The target is a helical stretch of an NB-ARC and TPR domain protein from the Leotiomyceta fungi. Its binding site runs across neighboring helices, where exposed tyrosines, leucines and a methionine are bordered by asparagines and glutamates.

Target sequence: MAEAEAMYRRALEGYEKAWGPEHTSTLNTINNLGSLYSSQGKMAEAEAMYRRALEGYEKAQDGRSGSHVSTGVGRL

The starting design, an 85-residue minibinder: MSELEKAFRRGVKAVNAGDLKKAAEALKDFVSEVNSRPKASPDQKRRAESALRALSKLKSASPLFKNVYKNYIIAAAEHVFEALQ

Computed backbone of the complex, before any changes:
């Protein structure tokens, strides 16, 4: 349970670092992991995973300017 | 069915259908219902509002990220909805 969740969060972090947030493989992994959490009724975990991916995406879009501001979907 | 549940279900249906205008209307109603609930925590109110704001970011997102925004919106709204049942 908690171990599986930690594995998926760690896998997502690894994929984001290795491939970046815009890579198709990273996005496919996010969607697959989120679908797994959703099928288990773990909506909080699914949400957190998608939010983390979107924060990385938005940071990469702001990468030419962003160095000291953490942005995410919660700040929209 | 409660107004919270009606707004939630309309929102999920509209987001899944890609109907952004209907999704915005439903999510605005959803946020309003969440904000009116005495049991809603500040965190839950912010989460509902974040789902609505993510819809505007979905509009401008790259094609690859539109689905991630969609999935975030649904998961965040459902997380709040389930907490308030």
């Amino acid at each position: 349970m908690a171990e599986a969740e930690a594995m998926y969060r760690r896998a997502l972090e690894g994929y984001e670092k290795a491939w970046g947030p815009e890579h198709t493989s990273t996005l496919n992994t996010i969607n697959n992991l989120g679908s797994l959490y959703s099928s288990q009724g773990k909506m909080a975990e699914a949400e957190a995973m998608y939010r983390r991916a979107l924060e990385g995406y938005e940071k990469a879009q702001d990468g030419r300017s962003g160095s000291h501001v953490s942005t995410g979907v919660g700040r929209l | 069915m409660s107004e919270l549940e009606k707004a939630f279900r309309r929102g999920v249906k509209a987001v899944n259908a890609g109907d952004l205008k209907k999704a915005a209307e439903a999510l605005k109603d959803f946020v309003s219902e969440v904000n009116s609930r005495p049991k809603a925590s500040p965190d839950q109110k912010r989460r509902a509002e974040s789902a609505l704001r993510a819809l505007s970011k979905l509009k401008s997102a790259s094609p690859l990220f539109k689905n991630v925004y969609k999935n975030y919106i649904i998961a965040a709204a459902e997380h709040v909805f389930e907490a308030l049942q």

The binder lays its fourth helix along this surface, from target Leu27 and Tyr57, across target Leu54 and Tyr50, to target Met43. Its third helix adds salt bridges to target Glu47 and Glu58. Below, residues belong to the binder unless labeled as the target's. All structures and effects on binding are computed estimates, and none has been tested by experiment.

## Mutant 1: Asn16

We begin with asparagine 16 to arginine, at a helix 1 position with no steady target contact. Predicted binding is unchanged. The arginine finds no partner on the target either, and the starting design remains the current lead.

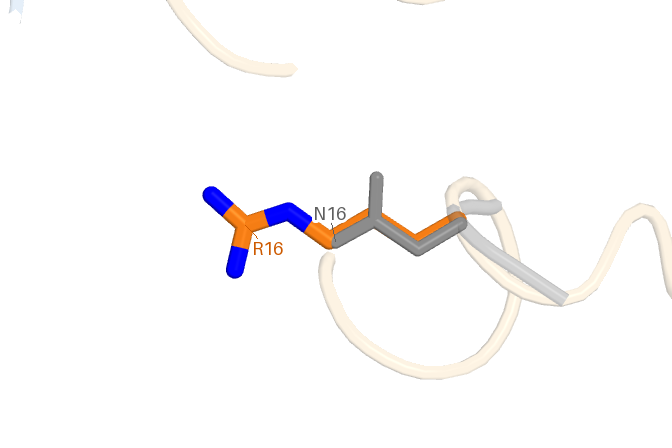
Asparagine 16 to arginine, with the old side chain gray and the new one orange; target residues, blue in the close-ups, are too distant to appear here. Dashes in these pictures mark polar contacts in a single prediction; the discussion ignores those that don't recur across predictions.

## Mutant 2: Ala61 and Val68

Alanine 61 to leucine alters a loop residue that grazes target Tyr57, while valine 68 to alanine shortens a helix 4 residue resting on target Tyr50 and Leu54. The calculation disfavors the pair. The binder cannot be placed reliably, so there are no new contacts to read. Lost hydrophobic bulk at position 68 is one possible cause.

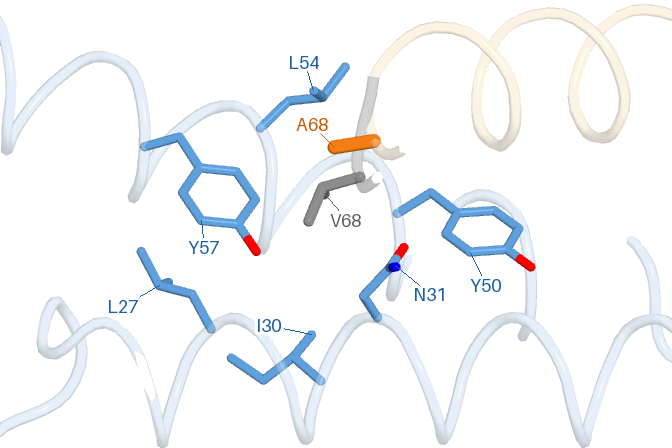
Valine 68 to alanine, among target residues including Leu27, Tyr50, Leu54 and Tyr57.

## Mutant 3: Asn67 and Glu82

On helix 4, asparagine 67 to glutamine accompanies glutamate 82 to arginine. Asn67 has no consistent partner, and Glu82 only brushes target Gly41 and Met43. Predicted binding is improved, making this the current lead.

Gln67 just reaches target Asn31, Arg82 lies against target Met43, and Leu64 picks up target Thr24. Arginine's long aliphatic stem may suit the methionine, but neither mutation is tested alone.

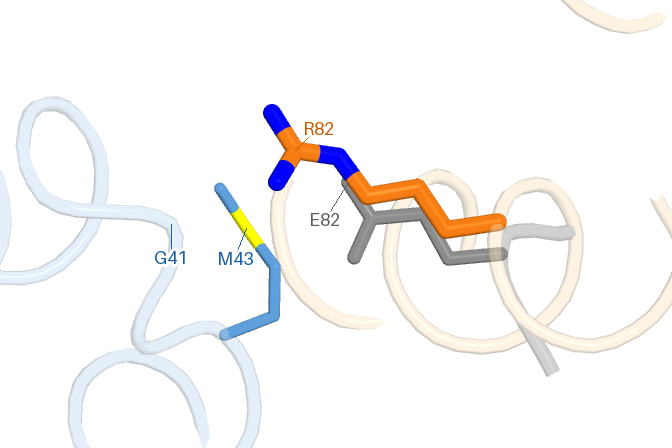
Glutamate 82 to arginine, beside target Gly41 and Met43.

## Mutant 4: His79

Histidine 79 to valine replaces a helix 4 ring that touches target Met43 and Ala44 and hydrogen-bonds to target Glu47. The mutation is predicted to be neutral and is not kept. Valine preserves the packing without that bond, while Arg82 gains a hydrogen bond to the backbone of target Gly41. Either the changes offset each other or packing is the main job here.

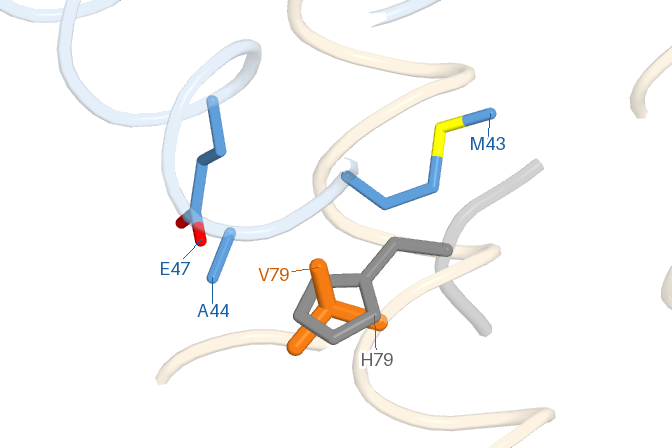
Histidine 79 to valine, with target Met43, Ala44 and Glu47.

## Mutant 5: Asp19 and Ala61

Two loop mutations come together, aspartate 19 to serine and alanine 61 to leucine. Asp19 makes no stable target contact, and Ala61 now sits against target Tyr57. Predicted binding stays about the same, and the current lead stands.

Ser19 remains unengaged and Leu61 meets the same tyrosine. Ser62 loses its backbone hydrogen bond to target Tyr57, and Val68 leaves target Tyr50. Since Leu61 is tolerated here, Ala68 becomes the likelier culprit in mutant 2.

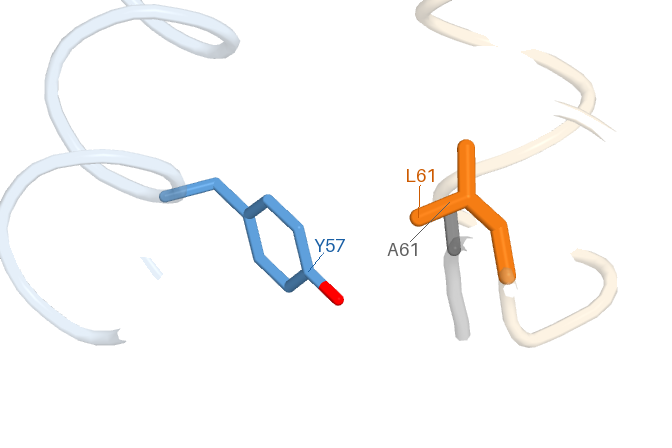
Alanine 61 to leucine, next to target Tyr57.

## Mutant 6: Phe65, Asn71 and His79

This mutant combines phenylalanine 65 to lysine, asparagine 71 to glutamine and histidine 79 to glutamine, all on helix 4. Phe65 covers target Glu22, Leu27 and Tyr57. Asn71 hydrogen-bonds to target Asn31 and touches target Tyr50, while His79 engages target Met43, Ala44 and Glu47. The set is predicted to be deleterious.

Lys65 forms a salt bridge with target Glu22 but gives up target Leu27. Gln71 redirects its hydrogen bond to target Tyr50, and Gln79 retains only target Ala44. The new polar contacts apparently fail to repay the losses, though no single mutation can be blamed.

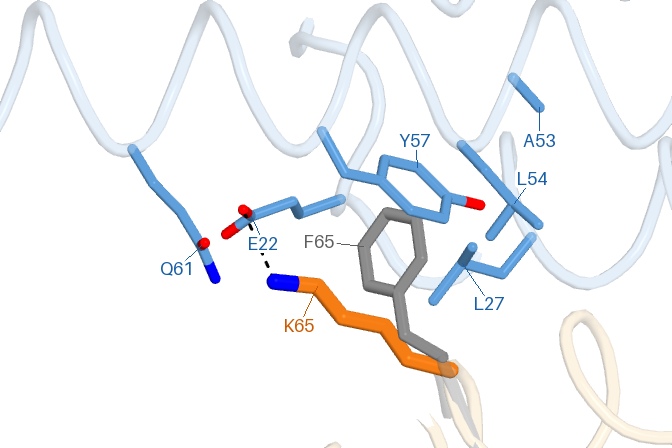
Phenylalanine 65 to lysine, with nearby target residues including Glu22, Leu27 and Tyr57.

## Mutant 7: Ala17, Phe65 and His79

Alanine 17 to serine, off the interface in helix 1, joins phenylalanine 65 to glutamine and histidine 79 to valine, which replace the rings lying on target Tyr57 and Met43, respectively. The calculation shows no clear preference, so none is carried forward.

Gln65 touches target Leu27 and Tyr57, hydrogen-bonding to the latter, and Val79 packs as in mutant 4. Leu64 gains target Asn28, while Lys57, Ser62 and Val68 each shed a contact. An aromatic ring seems dispensable at position 65.

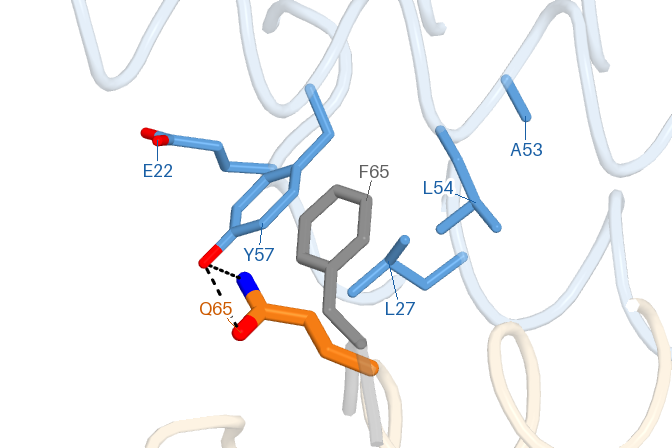
Phenylalanine 65 to glutamine, near target Glu22, Leu27, Leu54 and Tyr57.

## Mutant 8: Phe65

Phenylalanine 65 to valine, made alone, removes the ring spanning target Glu22, Leu27 and Tyr57. This mutant is favored by the calculation and becomes the current lead.

Val65 keeps only target Tyr57, and Lys57, Ser62 and Val68 again lose a contact apiece. However, Leu64 adds target Asn28 and Arg82 bonds to the backbone of target Gly41. A compact nonpolar side chain may let the helix seat better, although the contacts alone do not explain the gain.

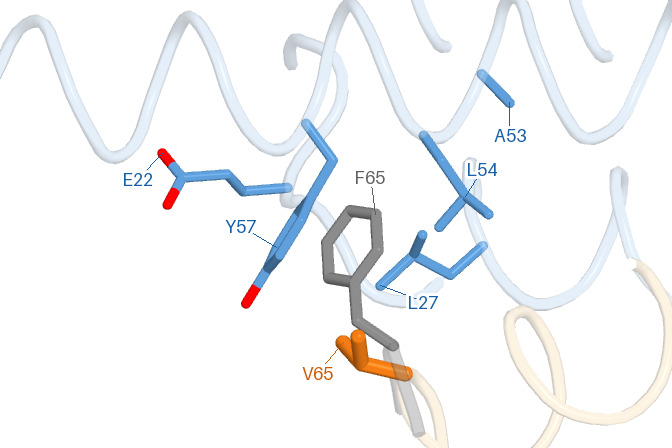
Phenylalanine 65 to valine, facing target Glu22, Leu27, Leu54 and Tyr57.

## Mutant 9: Leu64

Leucine 64 to valine trims the neighboring residue, which nestles among target Thr24, Leu27 and Asn28. Predicted binding is sharply reduced. Val64 loses all three and merely skims target Tyr57. The Lys57 salt bridge to target Glu58 and the Asn71 bond to target Asn31 also disappear, suggesting that leucine's reach helps position the whole binder.

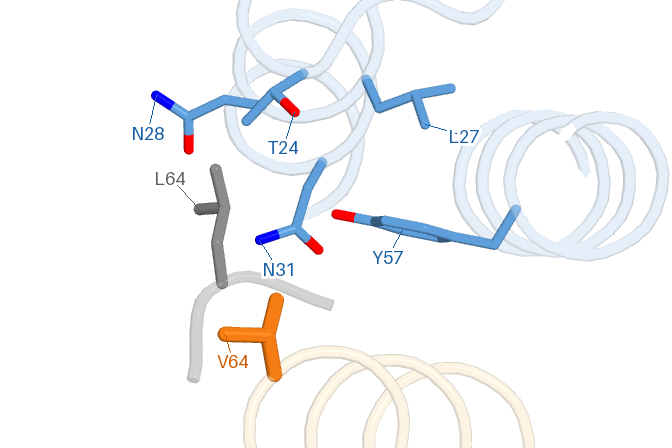
Leucine 64 to valine, with target Thr24, Leu27, Asn28, Asn31 and Tyr57.

## Mutant 10: Val65

Valine 65 to methionine lengthens a side chain whose only partner is target Tyr57. The calculation strongly disfavors it. Met65 keeps that contact and adds target Leu27, so lost packing is no explanation. Phenylalanine also reaches that leucine and also trails valine, hinting that extra bulk fits poorly here.

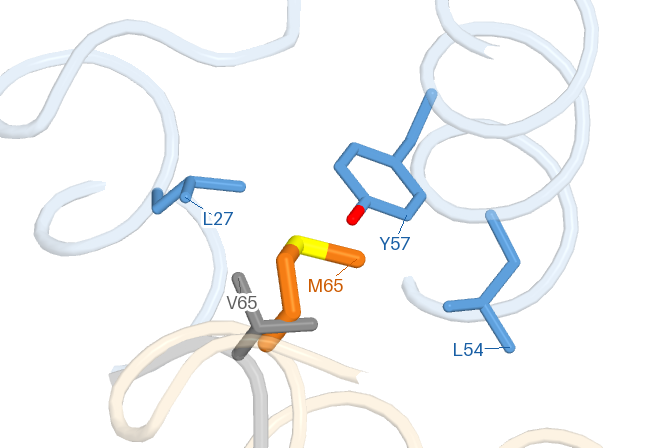
Valine 65 to methionine, alongside target Leu27, Leu54 and Tyr57.

## Mutant 11: Asn71

With asparagine 71 to tyrosine, a ring replaces the amide that bonds to target Asn31 and leans on target Tyr50. The mutation is predicted to be highly deleterious. Tyr71 touches both residues, but the hydrogen bond is gone. New packing by Gln67 on target Asn31 and Val68 on target Ile30 seems a poor substitute for that polar match.

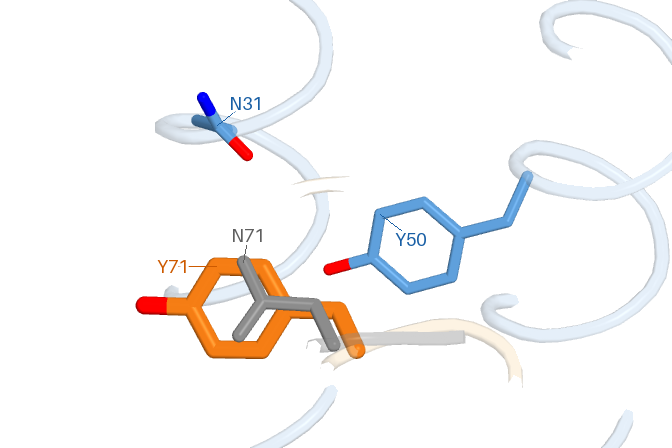
Asparagine 71 to tyrosine, with target Asn31 and Tyr50.

## Mutant 12: Leu64 and Val65

Leucine 64 to histidine and valine 65 to glycine change the pair covering target Thr24, Leu27, Asn28 and Tyr57. Predicted binding falls steeply.

His64 makes only glancing contact with target Tyr57, as does Gly65 with target Leu54. Ser50 and Arg53 now bond to the backbone of target Leu76 and Arg75, respectively, at the chain's end. The hydrophobic anchor appears lost, and glycine may also loosen helix 4.

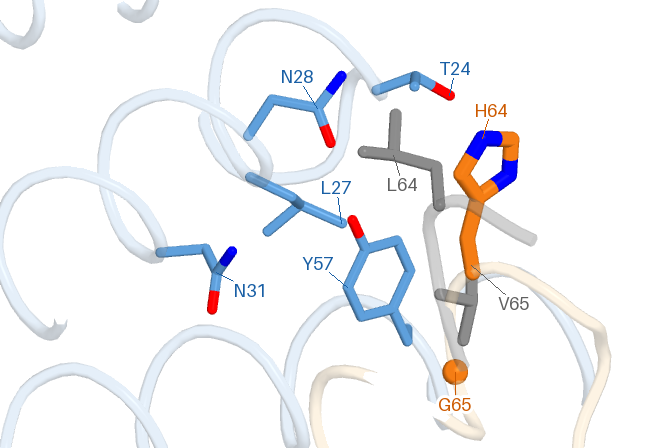
Leucine 64 to histidine and valine 65 to glycine, near target Thr24, Leu27, Asn28 and Tyr57.

## Mutant 13: Tyr72

Tyrosine 72 to arginine acts at the center of the interface, where the ring lies among target Glu47, Tyr50, Arg51 and Leu54. A large reduction in binding is predicted. Arg72 holds only target Tyr50 and Leu54, and the Lys57 salt bridge breaks as nearby packing rearranges. Arginine probably fills this space less well, and its charge may be unwelcome near target Arg51.

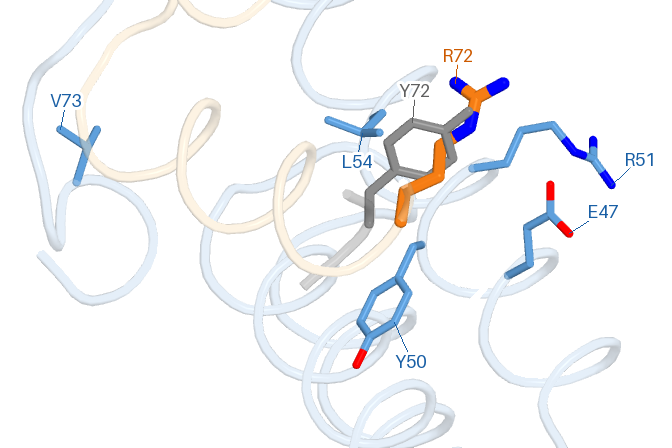
Tyrosine 72 to arginine, amid target residues including Glu47, Tyr50, Arg51 and Leu54.

## Mutant 14: Ala75 and Glu78

Alanine 75 to phenylalanine is paired with glutamate 78 to aspartate. Ala75 tucks against target Ala46, Glu47 and Tyr50, and Glu78 against target Met43. The combination is heavily disfavored by the calculation.

Phe75 additionally reaches target Gly34, Ser38 and Met43, and Asp78 keeps the methionine, but the Lys57 salt bridge and Arg82 hydrogen bond are lost. The ring may wedge the helices apart, though the aspartate could contribute too.

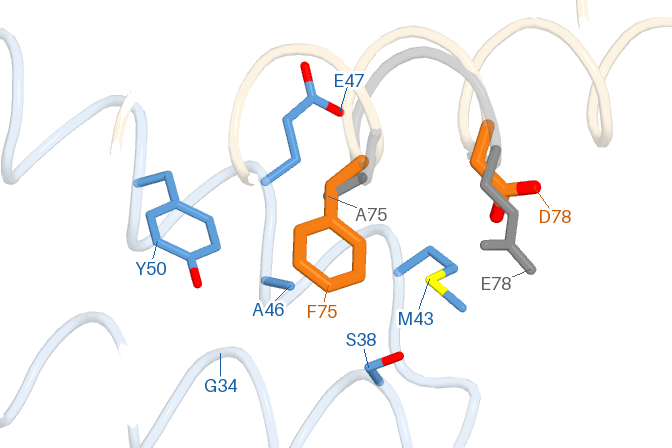
Alanine 75 to phenylalanine and glutamate 78 to aspartate, with target Gly34, Ser38, Met43, Ala46, Glu47 and Tyr50.

## Mutant 15: Ala17, Arg47 and His79

Alanine 17 to serine and histidine 79 to valine return, now with arginine 47 to lysine. Ala17 has no target partner, His79 meets target Met43, Ala44 and Glu47, and Arg47 forms a salt bridge from helix 3 to that same glutamate. Together they are predicted to be beneficial, and all three enter the current lead.

Lys47 keeps the bridge despite lying near the positive target Arg51. Val79 retains the packing without the hydrogen bond, Ser17 stays unengaged, and Ala76 eases away from target Glu47. These contacts offer no clear reason for the gain. Only the lysine is previously untried, but the background has changed too, so it cannot take sole credit.

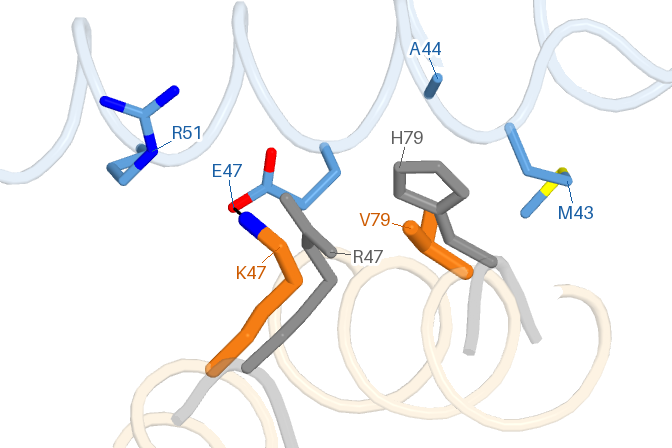
Histidine 79 to valine and arginine 47 to lysine, with target Met43, Ala44, Glu47 and Arg51.

## Mutant 16: Glu78 and Arg82

Glutamate 78 to lysine and arginine 82 to glutamine alter two residues flanking target Met43, with Arg82 also bonded to target Gly41. The predicted effect is neutral, and neither is retained. Lys78 still rests on the methionine, whereas Gln82 scarcely reaches it and loses the bond. This edge seems permissive, unless the two effects cancel.

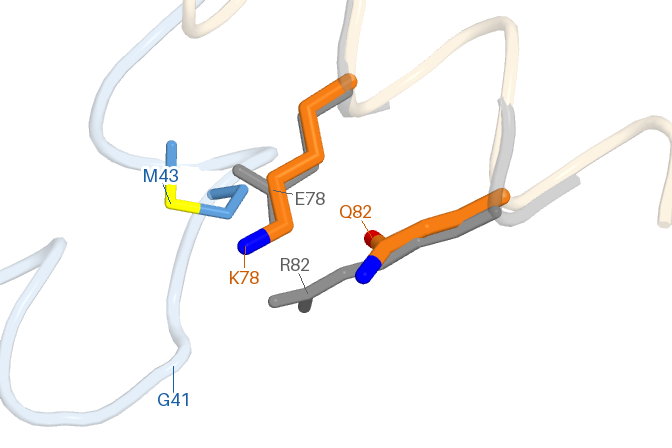
Arginine 82 to glutamine and glutamate 78 to lysine, beside target Gly41 and Met43.

## Mutant 17: Asn71

Asparagine 71 to isoleucine puts a similarly sized nonpolar group where the amide meets target Asn31 and Tyr50. Predicted binding is greatly reduced. Ile71 touches both without a hydrogen bond, and Ala75 slips off target Tyr50. Glutamine, tyrosine and isoleucine all lose the bond to target Asn31, which points to it as the valuable feature.

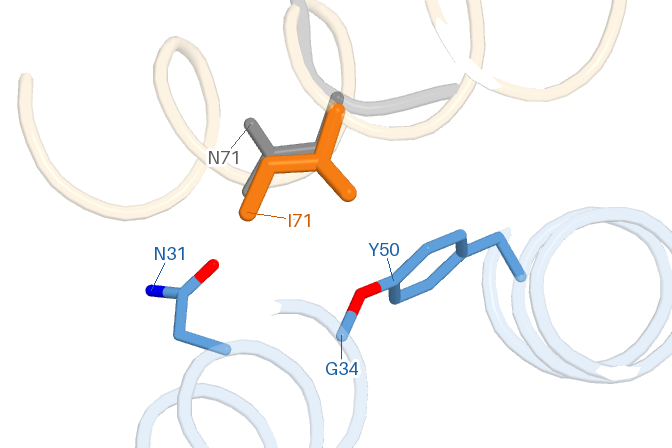
Asparagine 71 to isoleucine, near target Asn31, Gly34 and Tyr50.

## Mutant 18: Tyr69

Tyrosine 69 to arginine replaces a helix 4 ring that lies on target Leu54 and hydrogen-bonds to target Glu58. The calculation disfavors the swap. Arg69 keeps the leucine and forms a salt bridge with the glutamate, but Leu64 trades target Thr24 and Leu27 for target Tyr57. The charge pair may come at the cost of displacing that anchor.

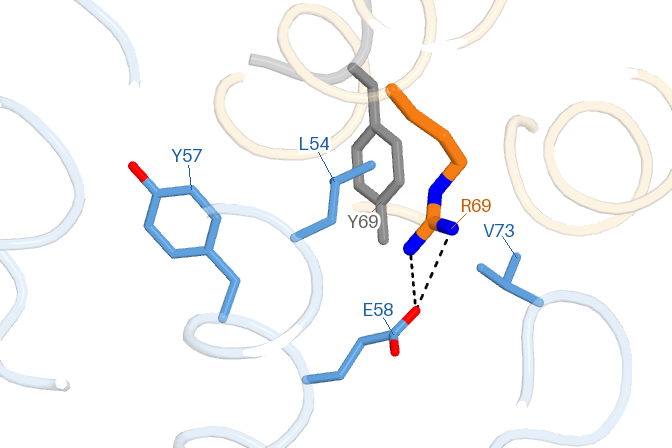
Tyrosine 69 to arginine, with target Leu54, Tyr57, Glu58 and Val73.

## Mutant 19: Val65, Tyr69 and Ala76

Here valine 65 to leucine comes with tyrosine 69 to serine and alanine 76 to glutamate. Val65 touches target Tyr57, Tyr69 engages target Leu54 and Glu58, and Ala76 lightly contacts target Glu47. The trio is predicted to be strongly deleterious.

Leu65 keeps its partner, Ser69 loses the hydrogen bond and most of the packing, and Glu76 presses a negative charge against target Glu47. Lost packing, repulsion and added bulk at position 65 are all plausible causes that this mutant cannot separate.

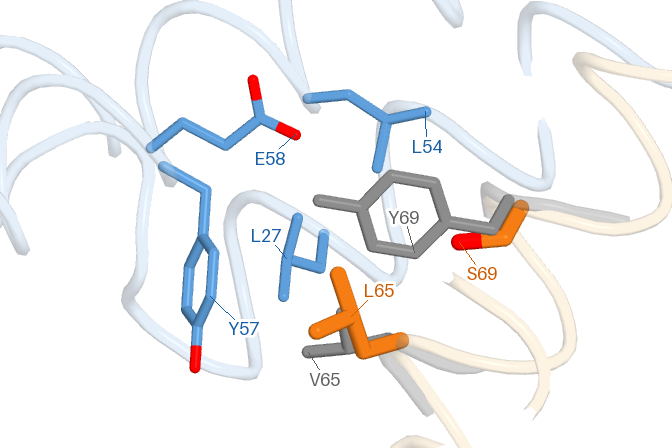
Valine 65 to leucine and tyrosine 69 to serine, opposite target Leu27, Leu54, Tyr57 and Glu58.

## What the predictions favor

The best design is mutant 15, carrying Ser17, Lys47, Val65, Gln67, Val79 and Arg82. Its interface is modeled with confidence, and its predicted binding is far better than that of the starting design.

Final sequence: MSELEKAFRRGVKAVNSGDLKKAAEALKDFVSEVNSRPKASPDQKRKAESALRALSKLKSASPLVKQVYKNYIIAAAEVVFRALQ

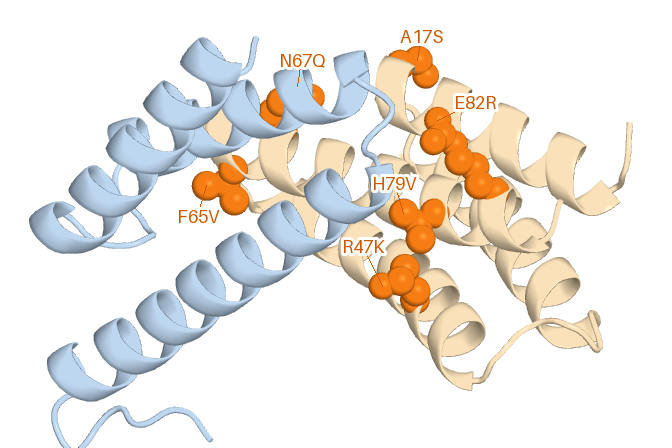
The final complex, with the target pale blue, the binder pale orange and side chains that differ from the start as orange spheres.

The predictions favor a helix that fits the site closely, with Leu64 reaching target Thr24, Leu27 and Asn28, and a compact valine at 65 against target Tyr57. In the middle, they favor Tyr69, Tyr72 and probably Val68 around target Leu54, plus the short amide of Asn71 bonded to target Asn31. Position 75 seems best kept small. Positions 78, 79 and 82 allow more variety around target Met43, and basic residues at 47 and 57 complement target Glu47 and Glu58.

The calculations argue against shortening Leu64, enlarging Val65, or replacing Asn71 or either interface tyrosine. Less directly, they warn against glycine at 65, bulk at 75 and negative charge at 76. An added contact or salt bridge is not in itself a predicted gain, particularly when it disturbs these anchors.